# Interface Chemistry of an Antibody Fv Against a DUF1871 Protein

The target is a DUF1871 domain-containing protein from Bacillota: MIKMDVRKIINQWDPYSLFPYAPENEYETEIKKIESFVSRNNVKTDLSEFIESIFDFEDISEDKKTLDDIVEKILLV

The starting Fv, numbered sequentially along each chain (H: heavy, L: light, target residues unprefixed), is: VH: EVQLVESGGGLVQPGGSLRLSCAASGFTSTRRHIHWVRQAPGKGLEWVASILLKDGRSYYADSVKGRFTISADTSKNTAYLQMNSLRAEDTAVYYCARLRGRRFAYWGQGTLVTVSS VL: DIQMTQSPSSLSASVGDRVTITCRASQRIYDDYGLAWYQQKPGKAPKLLIYSASTLQSGVPSRFSGSRSGTDFTLTISSLQPEDFATYYCQQYDLSSGITFGQGTKVEIK

Computed backbone of the complex, before any changes:
């Protein structure tokens, strides 16, 4: 899918630093939740809060710039 | 507060064994690796091994494969490095470390392993 | 695997000098996210200085900067201070090949 590729965005981000050791489908649960969420809600702040709720961030303040970039990438497609 | 504390270093003869521990606290997730990184005296940093606390998947540098075993006790948030068939070139300070993103933001104080007759 | 070659291996400089340390990757790296610089003083664990190639870690003085051009990425100290005596390491983290460090650059202050 050219327009939406949540899998590519999440795997490239790799917030738990699991690659190259984990299989490519390690984030499949999170990816499917995000795909379902954006099919019914495209508000940037809502998506940001949703992603924060499904990932275990240890210090979200240092990750905020990266999270904003990821959210924008997801919503652009 | 995030903390990593290594223990178990000491003097050991070539061919001997030693077990290092890395106790982690202040972390909320088992879906991240604990890494061992070592530094021989006067030398640079060398990644040694990693373990994912969630399920025990482990990975090793070629220099230690077959001799070192990394393991974890997720109930204690602790990783262990069992070092067997030790050689003089294994002499180093051993650090445990964790990534934030793709950078080592968290390091322990290090524990010295000396392999000498 | 991606190898990181630092240059120089050591240098001596005076307080106030501009110092540049370079790491060269053996393969193309498209993603700055896995590029970091560490400072290590004798008897201490490494300390993160720069991550994502050019982002300063909190509490790191602004005289430190990082940049990348192709397979080369650099650490610059714009005006060397006495407390900058240390060994500096680059790191790459590639999602296909994993983590490697450069061999280190020892900075001595005259």
């Amino acid at each position: 899918m050219i327009k939406m590729d949540v899998r590519k965005i999440i795997n490239q981000w790799d917030p738990y630093s699991l690659f190259p050791y984990a299989p490519e489908n390690e984030y499949e649960t999170e990816i499917k939740k995000i795909e379902s969420f954006v099919s019914r809600n495209n508000v940037k702040t809502d998506l940001s809060e949703f992603i924060e709720s499904i990932f275990d961030f240890e210090d979200i303040s240092e990750d905020k710039k990266t999270l904003d970039d990821i959210v924008e990438k997801i919503l652009l497609v | 507060e995030v903390q990593l504390v290594e223990s178990g270093g000491g003097l050991v003869q070539p061919g001997g064994s030693l077990r290092l521990s890395c106790a982690a606290s202040g972390f909320t997730s088992t879906r991240r690796h604990i890494h061992w990184v070592r530094q021989a005296p006067g030398k640079g940093l060398e990644w040694v091994a990693s373990i994912l606390l969630k399920d025990g998947r482990s990975y090793y540098a070629d220099s230690v494969k077959g001799r070192f075993t990394i393991s974890a006790d997720t109930s204690k948030n602790t990783a262990y490095l069992q070092m067997n068939s030790l050689r003089a070139e294994d002499t180093a300070v051993y650090y445990c470390a964790r990534l934030r993103g793709r950078r080592f933001a968290y390091w322990g104080q290090g524990t010295l392993v000396t392999v000498s007759s | 695997d991606i190898q990181m070659t630092q240059s120089p291996s050591s240098l001596s400089a005076s307080v106030g000098d501009r110092v540049t340390i370079t790491c060269r990757a053996s393969q193309r790296i498209y993603d700055d996210y896995g590029l970091a610089w560490y400072q290590q003083k004798p008897g201490k664990a490494p300390k993160l200085l720069i991550y994502s190639a050019s982002t300063l870690q909190s509490g790191v003085p602004s005289r430190f900067s990082g940049s990348r051009s192709g397979t080369d990425f650099t650490l610059t100290i714009s005006s060397l201070q006495p407390e900058d005596f240390a060994t500096y390491y680059c790191q790459q983290y590639d999602l296909s090949s994993g983590i490697t460090f450069g061999q280190g650059t020892k900075v001595e202050i005259k």

All structures and outcomes here are computed predictions rather than measurements.

## Around Y21 and E62

The first mutant swaps H to L at position H:33, Y to F at H:59, R to K at H:100 and I to V at L:99. Originally, H:H33 and H:Y59 hydrogen-bond to the backbone of S17 and Y21 respectively, H:R100 pairs with D59 and E62, and L:I99 has no lasting contact. The predicted effect is favorable, and this mutant becomes the incumbent. H:L33 lies against L18 and Y21, H:F59 stays on Y21, and H:K100 keeps the salt bridges. Nonpolar cover for L18 and Y21 may help, though no swap is isolated.

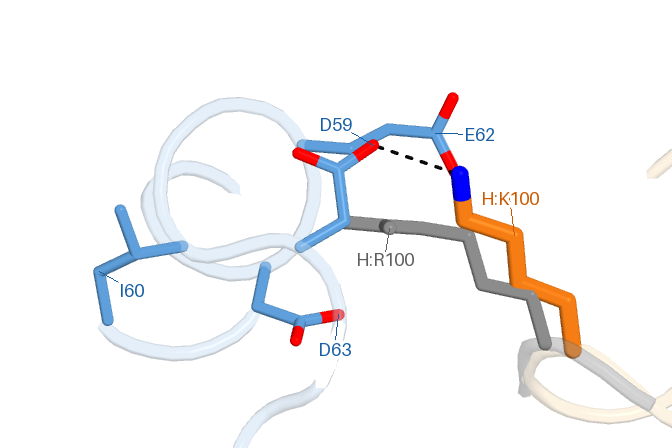
R to K at H:100 near D59 and E62, with the old side chain gray, the new one orange and target residues blue. These views use one predicted model apiece and draw its polar contacts as dashes; the text counts only contacts that most of the models share.

Next comes Y to T at position L:51, a framework residue that only grazes E62. Predicted binding deteriorates sharply. No reliable complex emerges, and so faint a contact does not explain why; perhaps the ring supports neighboring loops.

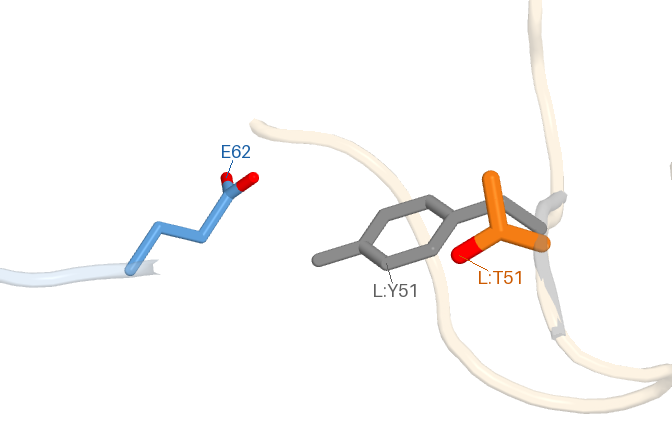
Y to T at L:51 near E62, with the mutant overlaid on the incumbent's pose.

## The Y16 to L18 segment

This mutant combines R to Y at position H:31, L to F at H:33, Y to E at L:30 and D to R at L:94. H:R31 touches Y16 and pairs with E26 and E30, H:L33 covers L18 and Y21, L:Y30 hydrogen-bonds to Q12, and L:D94 brushes P20. The computed verdict is a loss. H:Y31 hydrogen-bonds to E26 but cannot form salt bridges, and L:E30 leaves Q12, while the other positions keep their partners. Either missing interaction could be responsible.

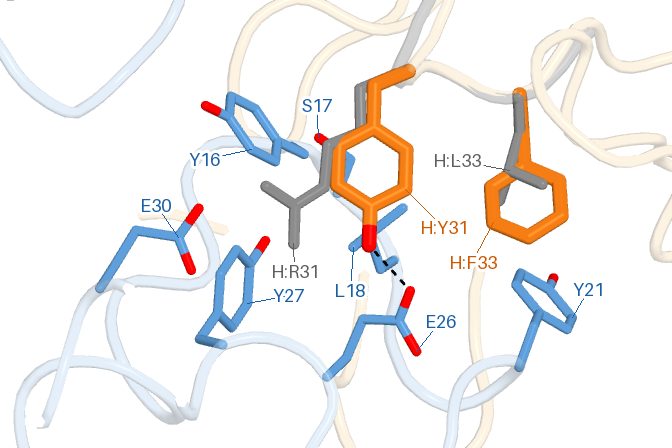
R to Y at H:31 and L to F at H:33, with Y16, L18, Y21, E26 and E30.

L to E at position H:99 replaces a leucine resting on S17. In prediction, the mutant falls far below the incumbent. H:E99 hydrogen-bonds to S17, but H:G101 loses its own bond there and H:K100 loses D59. An added negative charge probably disturbs a basic loop facing an acidic surface.

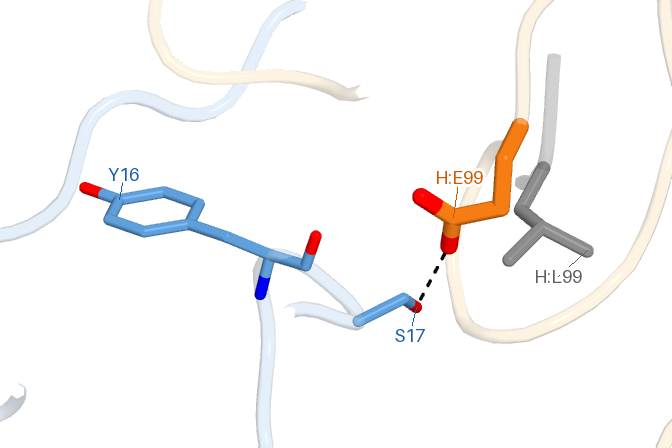
L to E at H:99 beside Y16 and S17.

## The Q12 to D14 segment

Y to R at position L:33 replaces a tyrosine that just reaches D69. The change increases predicted affinity and joins the incumbent. H:R102 shifts its hydrogen bonding from Q12 to the D14 backbone and S17, while L:R33 lies against W13 and bonds to the backbone of Q12 and W13. Arginine's reach and hydrogen-bond donors appear to suit these backbone carbonyls.

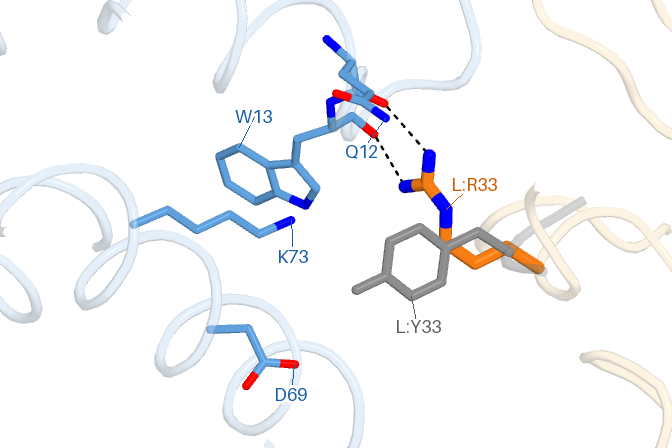
Y to R at L:33, with Q12, W13, D69 and K73.

The following mutant makes F to D at position H:59, R to H at H:98 and R to Y at H:102. H:F59 touches Y21, H:R98 pairs with E58, and H:R102 engages W13, D14 and S17. The predicted effect is strongly unfavorable. H:D59 still meets Y21 and H:Y102 bonds to D14 and S17, but H:H98 disengages. Losing salt bridges to E58 and D14 while placing an acid against a ring is a likely cause.

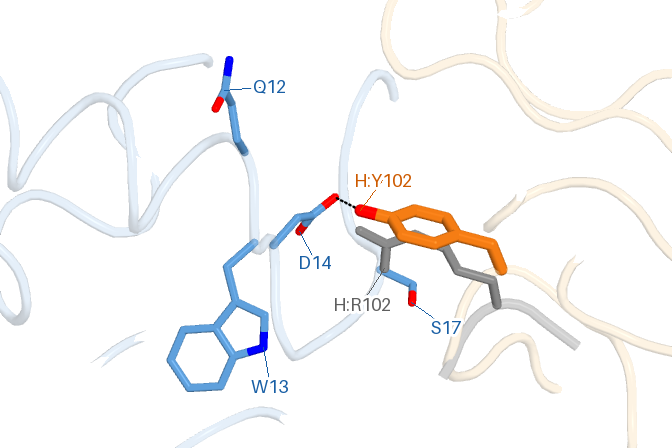
R to Y at H:102 near W13, D14 and S17.

Another combines F to L at position H:59, R to F at H:102 and R to Q at L:33, changing the partners of Y21, of D14, and of Q12 and W13. Modelled binding deteriorates. H:L59 retains Y21, H:F102 rests on D14 and S17 without polar bonds, and L:Q33 scarcely reaches Q12. Packing seemingly cannot replace the arginines' polar interactions.

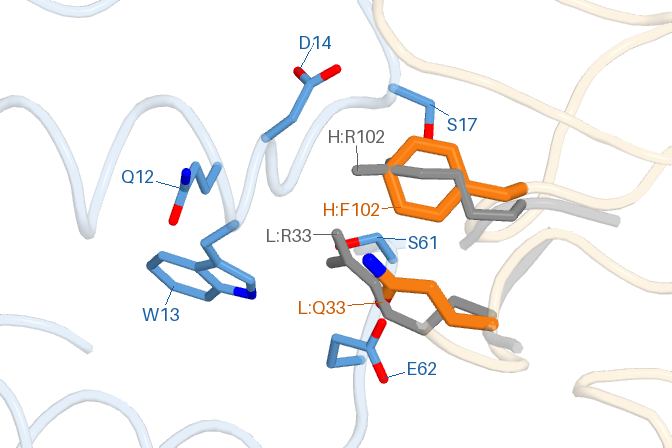
R to F at H:102 and R to Q at L:33, with Q12, W13, D14 and S17.

## From S17 to E30

Here the swaps are R to Y at positions H:31 and H:57, R to K at L:33 and Y to F at L:93. Both heavy-chain arginines pair with E26, L:R33 holds Q12 and W13, and L:Y93 bonds to the backbone of S17 and F19. The computed verdict is a large loss. H:Y31 bonds to E30, H:Y57 lies along Y21 to P23, L:K33 merely brushes T66, and L:F93 packs without hydrogen bonding. E26, stripped of these arginines, sits near H:D55, which suggests repulsion.

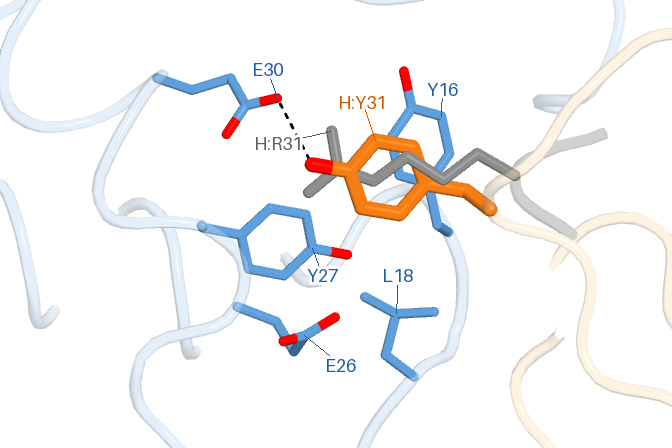
R to Y at H:31 near Y16, E26 and E30.

The next set is S to A at position H:29, L to F at H:33, R to V at H:102 and Y to F at L:93. The old residues contact, in order, D56; L18 and Y21; W13, D14 and S17; and S17 and F19. The mutant is predicted to underperform the incumbent by far. H:A29 and H:V102 disengage, H:F33 keeps its partners, and L:F93 moves to P20. The widespread loss of polar bonds plausibly accounts for this.

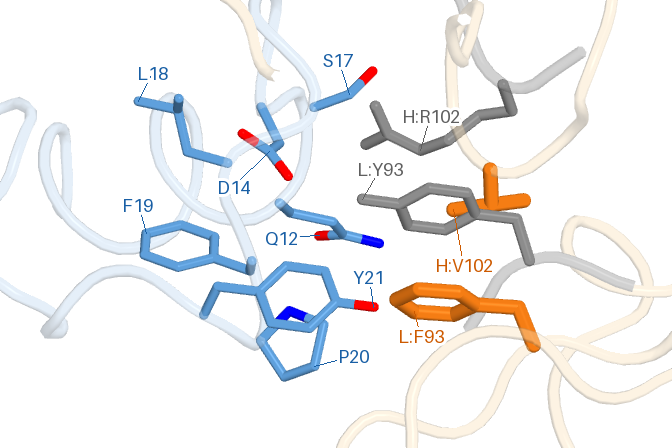
Y to F at L:93 and R to V at H:102, with D14, S17, F19 and P20.

L to I at position H:52 then accompanies D to N at L:32 and Y to L at L:93. H:L52 skims L18 and E26, L:D32 has no stable partner, and L:Y93 bonds to S17 and F19. Together the changes increase predicted affinity, and all enter the incumbent. H:I52 settles on L18, L:L93 meets Y21, and L:N32 remains free. H:R102 keeps its D14 salt bridge but moves its hydrogen bonding to the F19 backbone. Better nonpolar fit may outweigh the tyrosine's lost bonds.

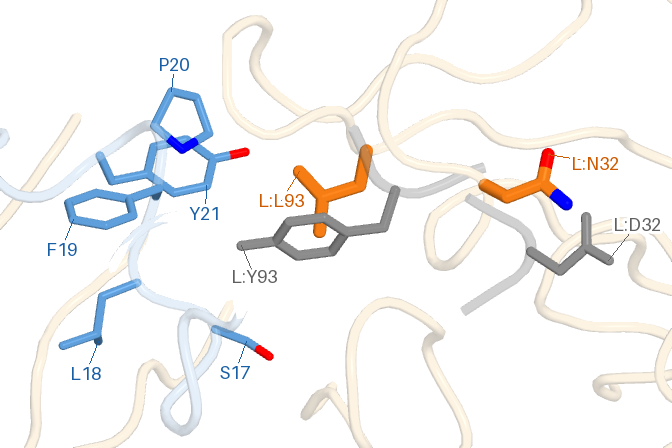
Y to L at L:93 and D to N at L:32, with S17 through Y21.

A further mutant carries R to H at position H:102, L to Y at L:93, D to N at L:94 and S to T at L:96. H:R102 holds D14 and F19, L:L93 touches Y21, and the others graze P20. The predicted effect is unfavorable. L:Y93 recovers its backbone bonds but leaves Y21, and H:H102 hydrogen-bonds to D14. These bonds apparently fail to repay the lost packing and salt bridge.

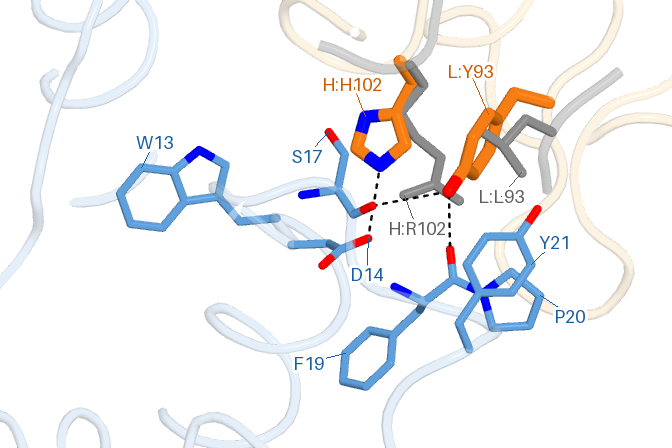
R to H at H:102 and L to Y at L:93, with D14, S17, F19 and Y21.

L to Y at position L:93 recurs with T to R at H:30, R to G at H:102 and L to Y at L:95. Beforehand, L:L93 meets Y21, H:T30 brushes D56, H:R102 pairs with D14, and L:L95 covers Q12, D14 and F19. Expected binding deteriorates greatly. H:R30 gains salt bridges to D56 and E58 and L:Y93 bonds to D14, but neither H:G102 nor L:Y95 reaches that aspartate. New charge pairs elsewhere seem unable to compensate.

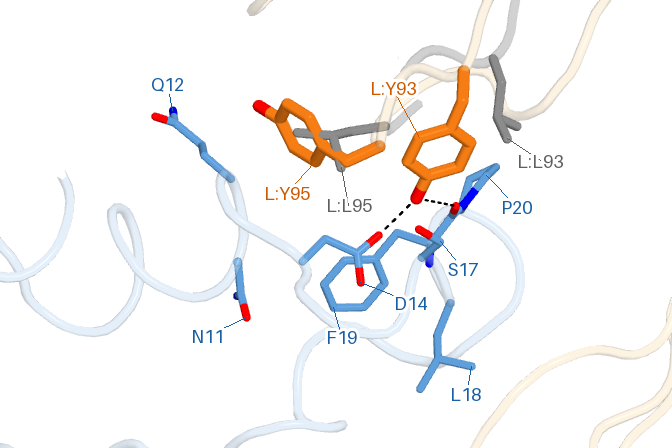
L to Y at both L:95 and L:93, with Q12, D14, S17 and F19.

## The acidic patches at E26 and D56

R to D at position H:57 reverses the charge of a salt-bridge partner of E26. The computed verdict is a loss. H:D57 and H:D55 both lie near E26, so this lone swap suggests attraction giving way to repulsion.

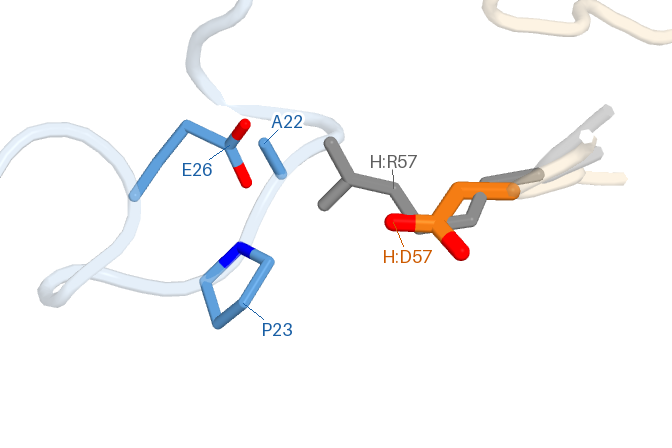
R to D at H:57 near A22, P23 and E26.

S to N at position H:29 comes with L to I at L:93 and S to W at L:97. H:S29 bonds to D56 and touches E58, L:L93 rests on Y21, and L:S97 skims P20. In prediction, the mutant trails the incumbent. H:N29 touches D56 without bonding, L:I93 loses Y21, and L:W97 adds no contact. Side-chain shape may matter at L:93, since isoleucine differs from leucine only in branching.

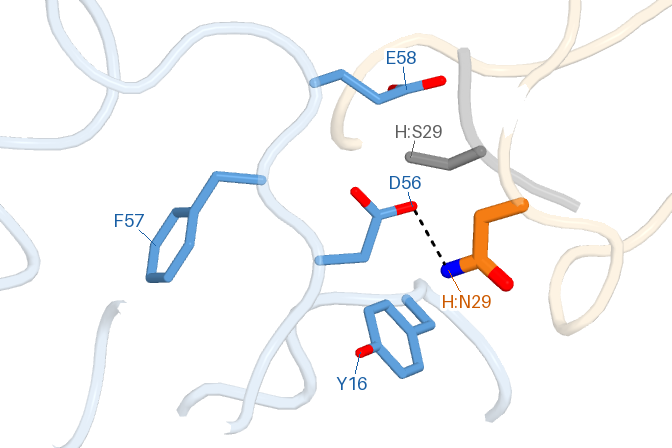
S to N at H:29 near Y16, D56, F57 and E58.

## The surface at Q12 and F19

This mutant makes T to I at position H:28, G to R at H:101, R to N at L:33 and L to K at L:95. H:T28 grazes D56 to E58, H:G101 bonds to S17, L:R33 holds Q12 and W13, and L:L95 covers Q12, D14 and F19. The changes greatly decrease predicted affinity. H:R101 adds a bond to T66 and L:K95 bonds to the backbone of N11 and Q12, while H:I28 disengages and L:N33 hardly reaches Q12. Losing L:R33 may contribute, but the contacts do not explain so large a drop.

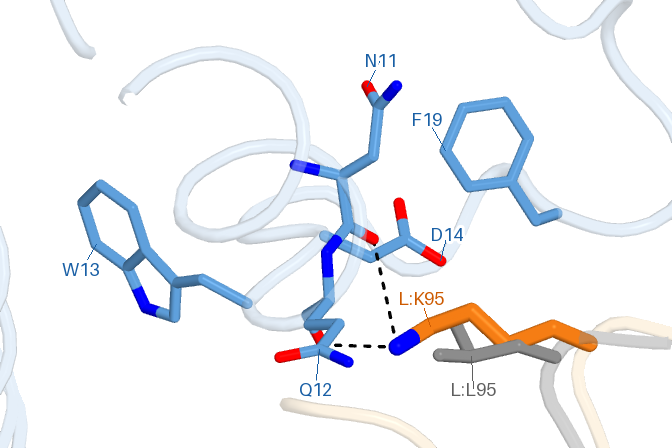
L to K at L:95, with N11, Q12, D14 and F19.

Next are R to L at position H:31, L to F at H:99, R to E at L:33 and L to I at L:95. H:R31 pairs with E26 and E30, H:L99 brushes S17, and both light-chain residues contact Q12. The predicted effect is strongly unfavorable. The complex is too uncertain to read contacts from, although losing positive charge against an acidic target is a plausible cause.

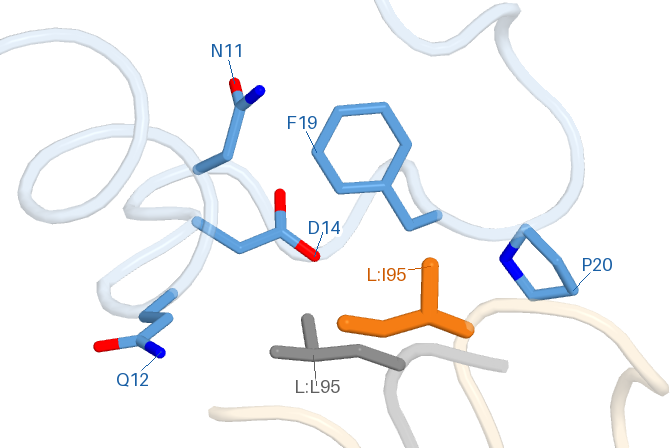
L to I at L:95, with Q12, D14 and F19.

## Around L18, E58 and E62

R to L at position H:32 is combined with L to V at H:33, R to W at H:57 and R to Y at H:103. The arginines pair with E58, E26 and E62 respectively, and H:L33 covers L18 and Y21. Modelled binding deteriorates severely. H:L32 disengages, H:V33 only grazes L18, and H:W57 and H:Y103 rest on P23 and S61. Lost salt bridges and thinner packing probably both contribute.

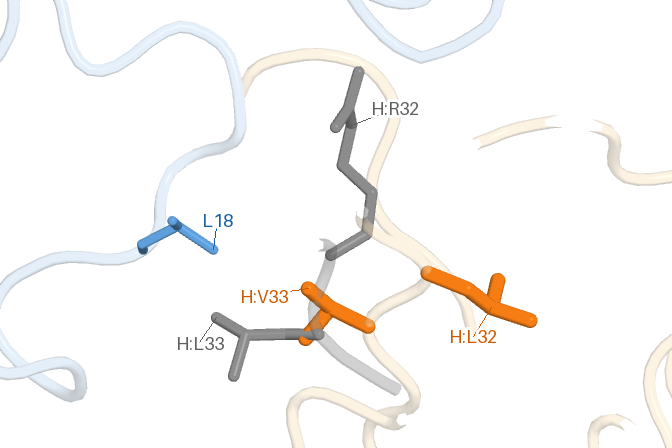
R to L at H:32 and L to V at H:33 near L18, with the incumbent overlaid on the mutant's pose.

## The interface as a whole

The best design is the tenth mutant, which inherits the swaps of the first and fifth. It has a confidently modelled interface and is predicted to far outperform the start: VH: EVQLVESGGGLVQPGGSLRLSCAASGFTSTRRLIHWVRQAPGKGLEWVASIILKDGRSFYADSVKGRFTISADTSKNTAYLQMNSLRAEDTAVYYCARLKGRRFAYWGQGTLVTVSS VL: DIQMTQSPSSLSASVGDRVTITCRASQRIYDNRGLAWYQQKPGKAPKLLIYSASTLQSGVPSRFSGSRSGTDFTLTISSLQPEDFATYYCQQLDLSSGVTFGQGTKVEIK

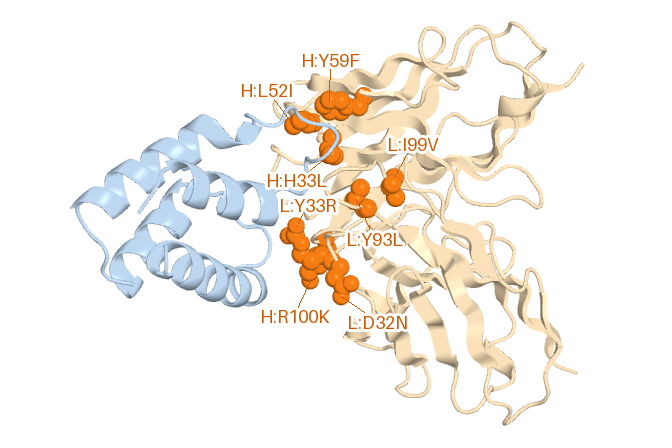
The final complex, with the target pale blue, the binder pale orange and side chains that differ from the start as orange spheres.

The predictions favor a nonpolar center flanked by positive charge. L18 and Y21 are served by aliphatic side chains at H:L33, H:I52 and L:L93, and by the rings of H:H35, H:W47 and H:F59, while L:L95 covers F19. Basic residues meet the acids: H:R31 at E26 and E30, H:R57 at E26, H:R32 and H:R98 at E58, H:K100 at D59 and E62, H:R103 at E62, and H:R102 at D14. Hydrogen bonds from L:R33 to the Q12 and W13 backbone, H:S29 to D56 and H:G101 to S17 complete the interface.

Single swaps give the firmest guidance, favoring arginine at L:33, retention of L:Y51, and avoidance of acids at H:57 and H:99. Less directly, the combined mutants argue against trading interface arginines for neutral residues, notably at H:102, even when the replacement makes contacts of its own.